The starting design is a 75-residue minibinder directed at the spore coat protein U domain-containing protein of Acinetobacter.

Target sequence: MNIMMKTLLSAAALTAFTGVAHAGNQECDTGTGTSKCHDTIPIELVVAKKCVLRADDKITVDSKTGVGTGSFWVGANANYNLLVNTTYHGQTGATGTDESYLKGSGSNTTTIPTTVTTKRGTKSINLGVAALGEPMALTTMNQYSVTVKTKNAIGSVLADKYSDLYSIDVYF

Starting design: MSSESDVMMVFKSKDGKKYVVIYTEKDGKRTIKLYEEVKNEEQEDELFNIFMEYIKNGGTDEELFKKVEKVFEKK

This is the structural model for those sequences.
């Protein structure tokens, strides 16, 4: 396609066919000692942003120690934003920083208060608080460690399965 | 909304099985593929190697899909 593709995109398309209608410096110099013409052709390449997310299947909290650990990994060809959260963070009984709880099943209303911490190296990423500008990772994925810890010793709670859900959002 | 991003991930469904989701966009057209069960960690490692190669080196989404399909053909 000729010069019409570029001039048709401009608001000044009416000037496109005066014989010298180009964007930028489209007219010849009129100086007495210089006769030259100048124009520009934009050259453009667009690379789409891409991300890859891998996570452990489950974090199991040890009933004796009250601790569970897991990981997730992010690859990206651009810096990214990361938001991590849990189902119960921000609800009654879990309104503090990185607070959550494990909830009993069915009719069991018992909860086990927890903290859920997320780290990349020494950087902490708080539940419900977006981490902006996490560094891109092309050769090796960025690894995030997740630690769930009960706030109190697990005493005489009802025998049951207590659960929570950890969510990971990677976006640009 | 931004549709400029390609996303590749593995998720575990309620049935306890792992599936692969690949979302790509080309020429304003969006493709979402769900691939069959990831059966073991070796398959998952191979898939994520393919994904990392794709984000690093580029290439077409058809090439990506063919490489992913070969992983599931091997079992």

The binder lays its first strand alongside a target strand, with Asp6 and Met8 forming backbone hydrogen bonds to target Lys49, Cys51 and Leu53. Its first helix covers target Val52 and nearby Leu138 and Met141, while binder Glu44 and Asp45 form salt bridges with target Arg54. All structures and binding outcomes here are computer predictions, not measurements. Each step alters the template, the best design so far.

## Step 1: Ser5 and Tyr54

With p.Ser5Ala/p.Tyr54Phe, predicted binding is stronger. In the binder's N-terminal loop, residue 5 trades contact with target Phe172 for a backbone hydrogen bond to target Lys50, which binder Ser3 now also bonds. On the first helix, Phe54 rests against that lysine as tyrosine did, suggesting that the hydroxyl is dispensable. Both changes enter the template.

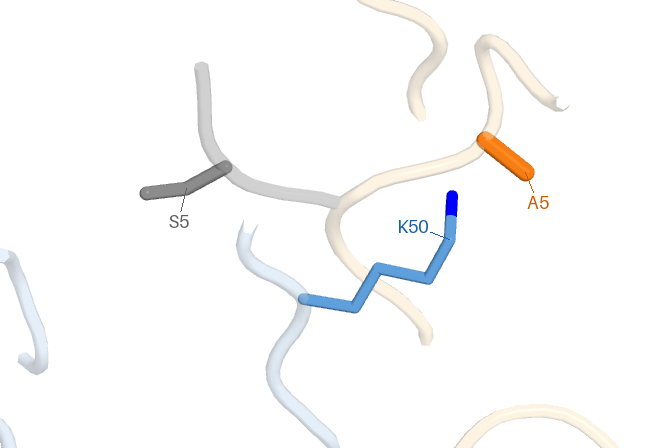
p.Ser5Ala near target Lys50, with the old side chain gray, the new one orange and target residues blue. In every panel, a dashed line is a polar contact in that particular model; a bond that most other predictions lack is treated as absent in the text.

## Step 2: Glu4 and Glu44

The pair p.Glu4Trp/p.Glu44Asp comes out far behind in the prediction. Loop residue Glu4 only grazed target Lys50, whereas Glu44 on the helix formed a salt bridge with target Arg54. The shorter aspartate may not reach the arginine, but the model cannot place this variant reliably, so the cause is uncertain.

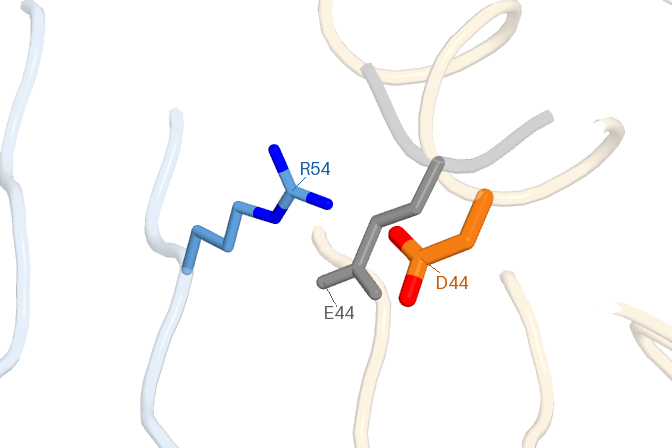
p.Glu44Asp with target Arg54.

## Step 3: Met8 and Ser13

The changes p.Met8Phe/p.Ser13Asn, both in the first strand, are predicted to improve binding. Met8 paired with the target backbone and touched target Val52; Phe8 instead lies against target Cys51 and Phe172, a plausible hydrophobic seat for a ring. Asn13 hydrogen-bonds to the backbone of target Asp56 and touches Asp57, where serine had no lasting contact.

The binder also shifts, leaving its Val7, Met9 and Phe11 to make the backbone pairing. The gain cannot be assigned to either change, and both are kept.

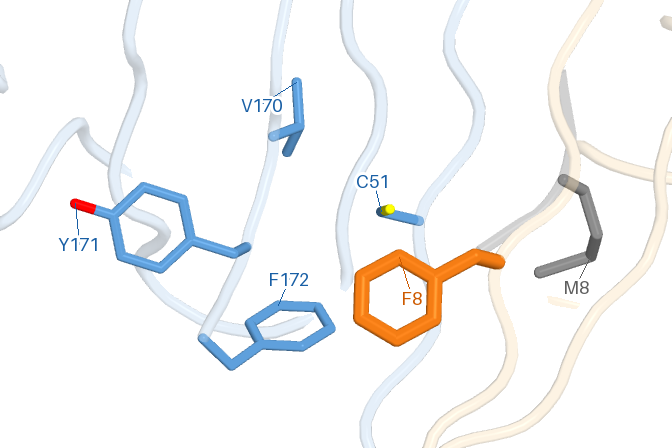
p.Met8Phe beside target Cys51, Val170, Tyr171 and Phe172, with the old binder overlaid on the new pose.

## Step 4: Phe11 and Asp45

Predicted binding is much weaker with p.Phe11Asn/p.Asp45Tyr. Strand residue Phe11 paired with target Leu53 and leaned on target Arg54, which Asp45 engaged from the helix by a salt bridge. Neither replacement holds a contact, and the binder moves. Removing both a nonpolar neighbor and a countercharge from the arginine probably explains the loss.

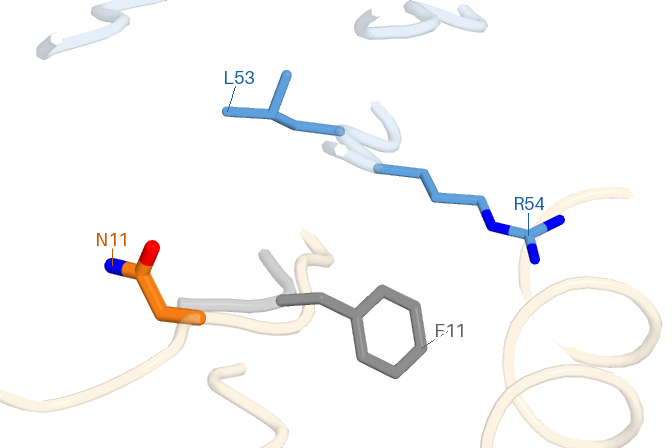
p.Phe11Asn with target Leu53 and Arg54.

## Step 5: Glu4 and Phe65

The variant p.Glu4Asn/p.Phe65Tyr comes out about level in the prediction. Loop residue 4 exchanges contact with target Ala48 for Val46, and residue 65, on the second helix, has no steady target contact in either form. These substitutions seem peripheral, and the template stays as it is.

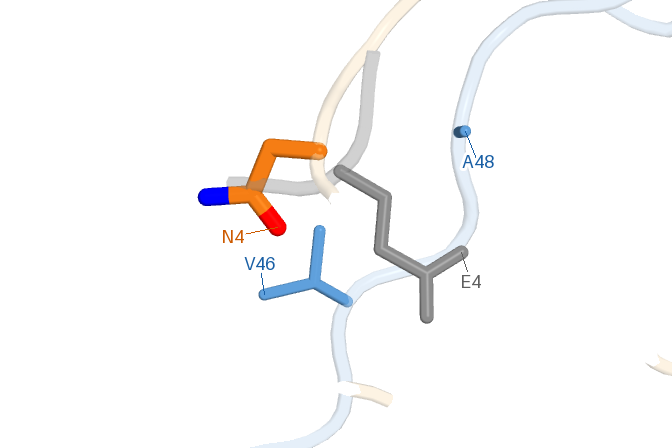
p.Glu4Asn near target Val46 and Ala48.

## Step 6: Ala5 and Phe8

The combination p.Ala5Tyr/p.Phe8Tyr is predicted to impair binding. Loop residue 5 merely brushes target Ala48 and Lys49, before and after. Tyr8 keeps the ring's contacts, adds target Tyr171 and hydrogen-bonds to the backbone of target Phe172. However, binder Asp6 and Asn13 lose their bonds to the target backbone, which may offset those gains.

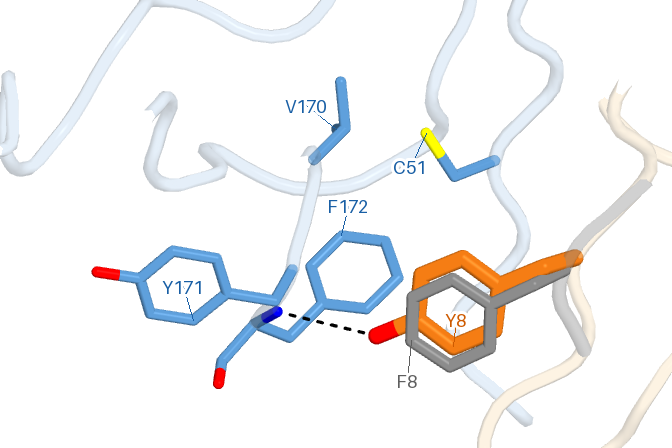
p.Phe8Tyr among target Cys51, Val170, Tyr171 and Phe172.

## Step 7: Ser2, Asp6, Phe8 and Phe54

The design carrying p.Ser2Trp/p.Asp6Tyr/p.Phe8Trp/p.Phe54Tyr is expected to be a far weaker binder. In the loop, Trp2 skims target Val46 as serine did. In the strand, Trp8 spreads onto target Val170 and Tyr171, but Tyr6 lacks aspartate's hydrogen bond to target Lys49, and Asn13 lets go of target Asp56. Helix residue Tyr54 adds a backbone hydrogen bond with target Lys50. The extra bulk may unsettle the strand, though no single change can be blamed.

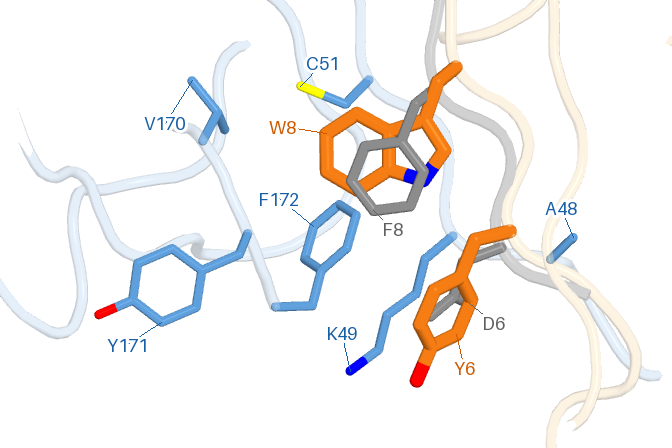
p.Phe8Trp and p.Asp6Tyr with target Lys49, Cys51, Val170, Tyr171 and Phe172.

## Step 8: Asn13 and Glu44

With p.Asn13Asp/p.Glu44Asp, predicted binding is far weaker. No dependable pose emerges, so the explanation rests on the old contacts. Aspartate at 13 lacks the amide that could donate to the backbone of target Asp56, and would put negative charge beside target Asp57. Residue 44, the partner of target Arg54, is shortened as in step 2, making it a shared suspect.

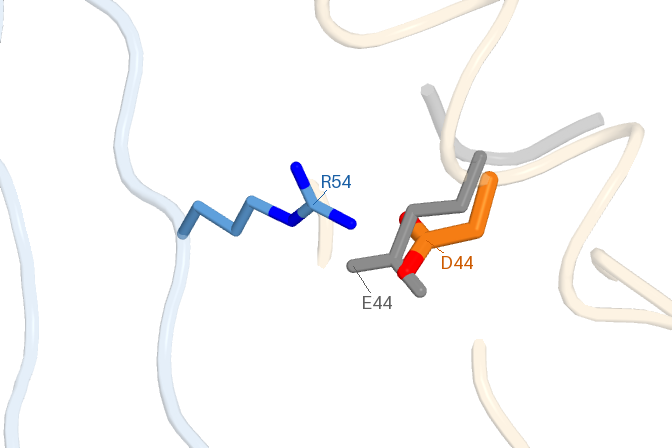
p.Glu44Asp beside target Arg54.

## Step 9: Ser3, Asp6, Met9 and Val10

The set p.Ser3Tyr/p.Asp6Tyr/p.Met9Phe/p.Val10Phe comes out behind in the prediction. Loop residue Tyr3 gains only a glancing contact with target Ala48, while the strand slips. Tyr6 takes over from binder Val7 in pairing with target Lys49 and Cys51. Phe9 touches target Leu53 but loses methionine's backbone bonds, and Phe10 moves from touching that leucine to pairing with it. Binder Phe8 leaves target Cys51, so this alignment may serve its ring less well.

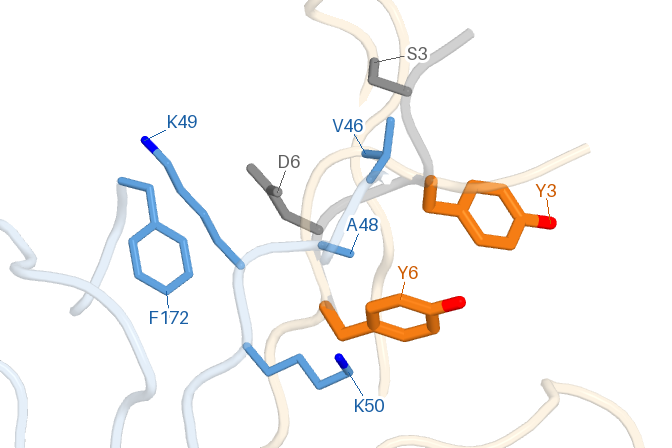
p.Asp6Tyr and p.Ser3Tyr near target Ala48, Lys49, Lys50 and Phe172.

## Step 10: Glu4, Phe11, Glu41 and Phe48

The design with p.Glu4Asn/p.Phe11Leu/p.Glu41Lys/p.Phe48Gln is expected to be a stronger binder. Loop residue Asn4 has only faint contact, and Leu11 preserves the strand's hold on target Leu53 and Arg54. On the helix, Gln48 gives up phenylalanine's contact with target Val52, keeps Met141 and hydrogen-bonds to Arg54, while binder Ile55 gains target Leu138.

An amide plausibly suits the arginine's polar tip. Lys41, replacing a glutamate without steady contact, brings a like charge near that arginine, so it may be tolerated rather than helpful. All four changes join the template, their separate effects unknown.

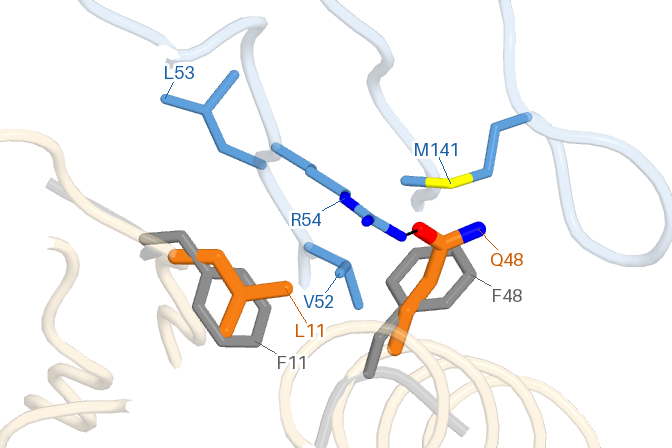
p.Phe48Gln and p.Phe11Leu with target Val52, Leu53, Arg54 and Met141.

## Step 11: Val10 and Lys18

The pair p.Val10Ala/p.Lys18Gln is predicted to impair binding greatly. Alanine hardly reaches target Leu53, which valine covered. On the second strand, Lys18 formed a salt bridge with target Asp57 and a hydrogen bond to the backbone of target Ala55; neutral glutamine keeps neither. Lost hydrophobic contact and lost charge pairing could both contribute.

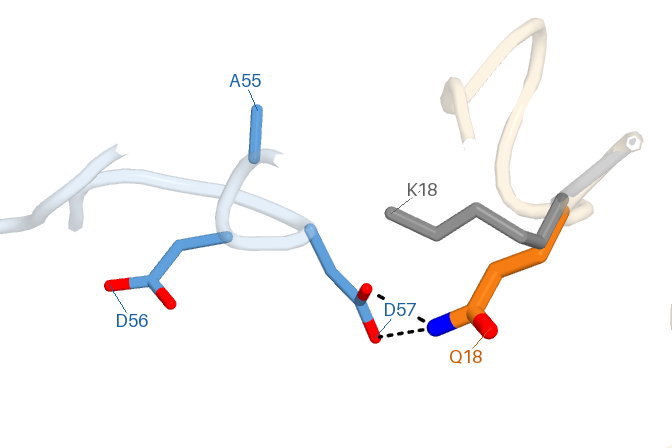
p.Lys18Gln near target Ala55, Asp56 and Asp57.

## Step 12: Val7 and Met52

Predicted binding is weaker with p.Val7Ile/p.Met52His. Ile7 reproduces valine's strand pairing and its contact with target Lys50. On the helix, Met52 nestled among target Val52, Gly75, Leu138 and Met141. Histidine keeps Met141 and hydrogen-bonds to the Leu138 backbone, but gives up the remaining packing. A flexible, nonpolar side chain probably fits this patch better.

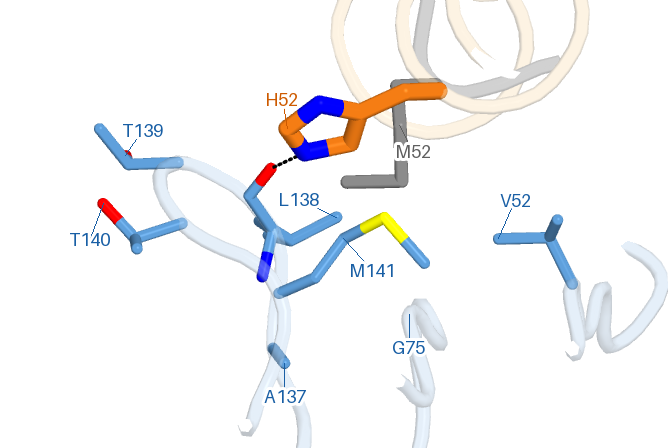
p.Met52His among target Val52, Gly75, Leu138 and Met141.

## Step 13: Asn4, Val7, Glu44 and Met52

The variant p.Asn4Ile/p.Val7Asp/p.Glu44Trp/p.Met52Ile falls far behind in the prediction, and its pose shifts. Ile4 loses the loop's faint contact. Aspartate, a poor strand former, drops the backbone pairing at 7. On the helix, Trp44 forfeits the salt bridge with target Arg54, and branched Ile52 reaches only target Val52. Several anchors go together, so their shares cannot be separated.

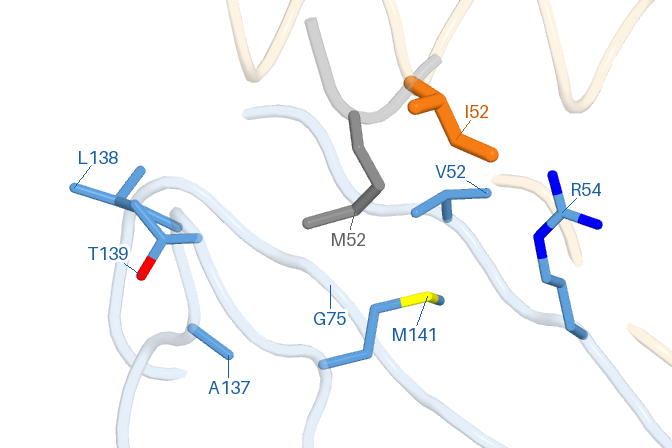
p.Met52Ile with target Val52, Gly75, Leu138 and Met141.

## Step 14: Phe8 and Leu11

With p.Phe8Arg/p.Leu11Val, the design is expected to be a much weaker binder. Arg8 still touches target Cys51 and Phe172 and hydrogen-bonds to the Val170 backbone, but loses the ring's contact with Tyr171. Val11 retains strand pairing yet no longer reaches target Arg54. Charge on a hydrophobic patch and a shorter side chain at 11 are both plausible costs.

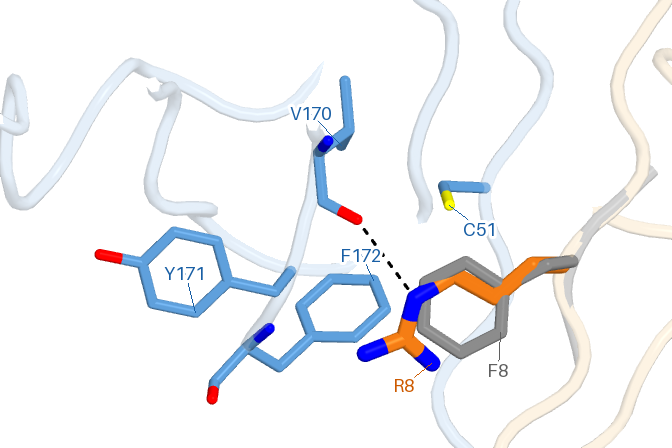
p.Phe8Arg beside target Cys51, Val170, Tyr171 and Phe172.

## Step 15: Phe8, Lys18, Glu44 and Phe54

Predicted binding is far weaker for p.Phe8Tyr/p.Lys18Leu/p.Glu44Met/p.Phe54Ser. Tyr8 keeps the ring's contacts, and Ser54 swaps packing against target Lys50 for a hydrogen bond. Leu18 loses target Ala55 and Asp57, while Met44 touches target Arg54 without pairing with its charge. The missing salt bridges are a likely, though unisolated, cause.

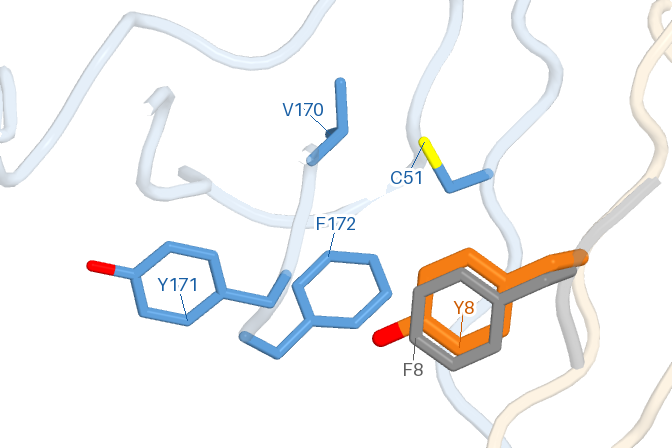
p.Phe8Tyr with target Cys51, Val170, Tyr171 and Phe172.

## What the predictions favor

The template from step 10 is the best design overall. It comes out far ahead of the start in the prediction, with a confidently modelled interface, and carries p.Glu4Asn/p.Ser5Ala/p.Met8Phe/p.Phe11Leu/p.Ser13Asn/p.Glu41Lys/p.Phe48Gln/p.Tyr54Phe.

Final design: MSSNADVFMVLKNKDGKKYVVIYTEKDGKRTIKLYEEVKNKEQEDELQNIFMEFIKNGGTDEELFKKVEKVFEKK

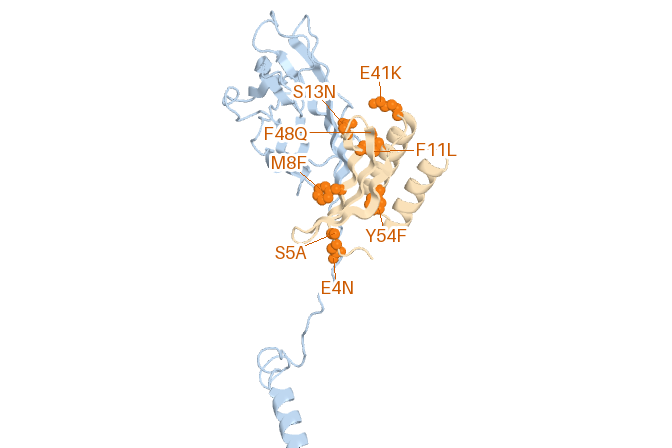
The final complex, with the target pale blue, the binder pale orange and side chains that differ from the start as orange spheres.

Because changes always came in groups, preferences at individual positions are inferences. The predictions favor a binder strand whose residues 7, 9 and 11 pair with target Lys49, Cys51 and Leu53. Its side chains are largely nonpolar: phenylalanine at 8 for target Cys51, Tyr171 and Phe172, valine at 10 for target Leu53, and leucine or phenylalanine at 11 beside target Arg54. On the helix, Met52 and Ile55 cover target Val52, Gly75 and Leu138, and Phe54 lies along target Lys50.

Polar partners complete the interface. Target Arg54 is served by binder Glu44, Asp45 and Gln48, and the target's Ala55 to Asp57 stretch by the amide of binder Asn13 and the positive charge of Lys18.

The predictions argue against shortening Glu44, removing the charge at 18, 44 or 45, crowding the strand and N-terminal loop with extra aromatic residues, or trading the nonpolar fit at 8 and 52 for a hydrogen bond.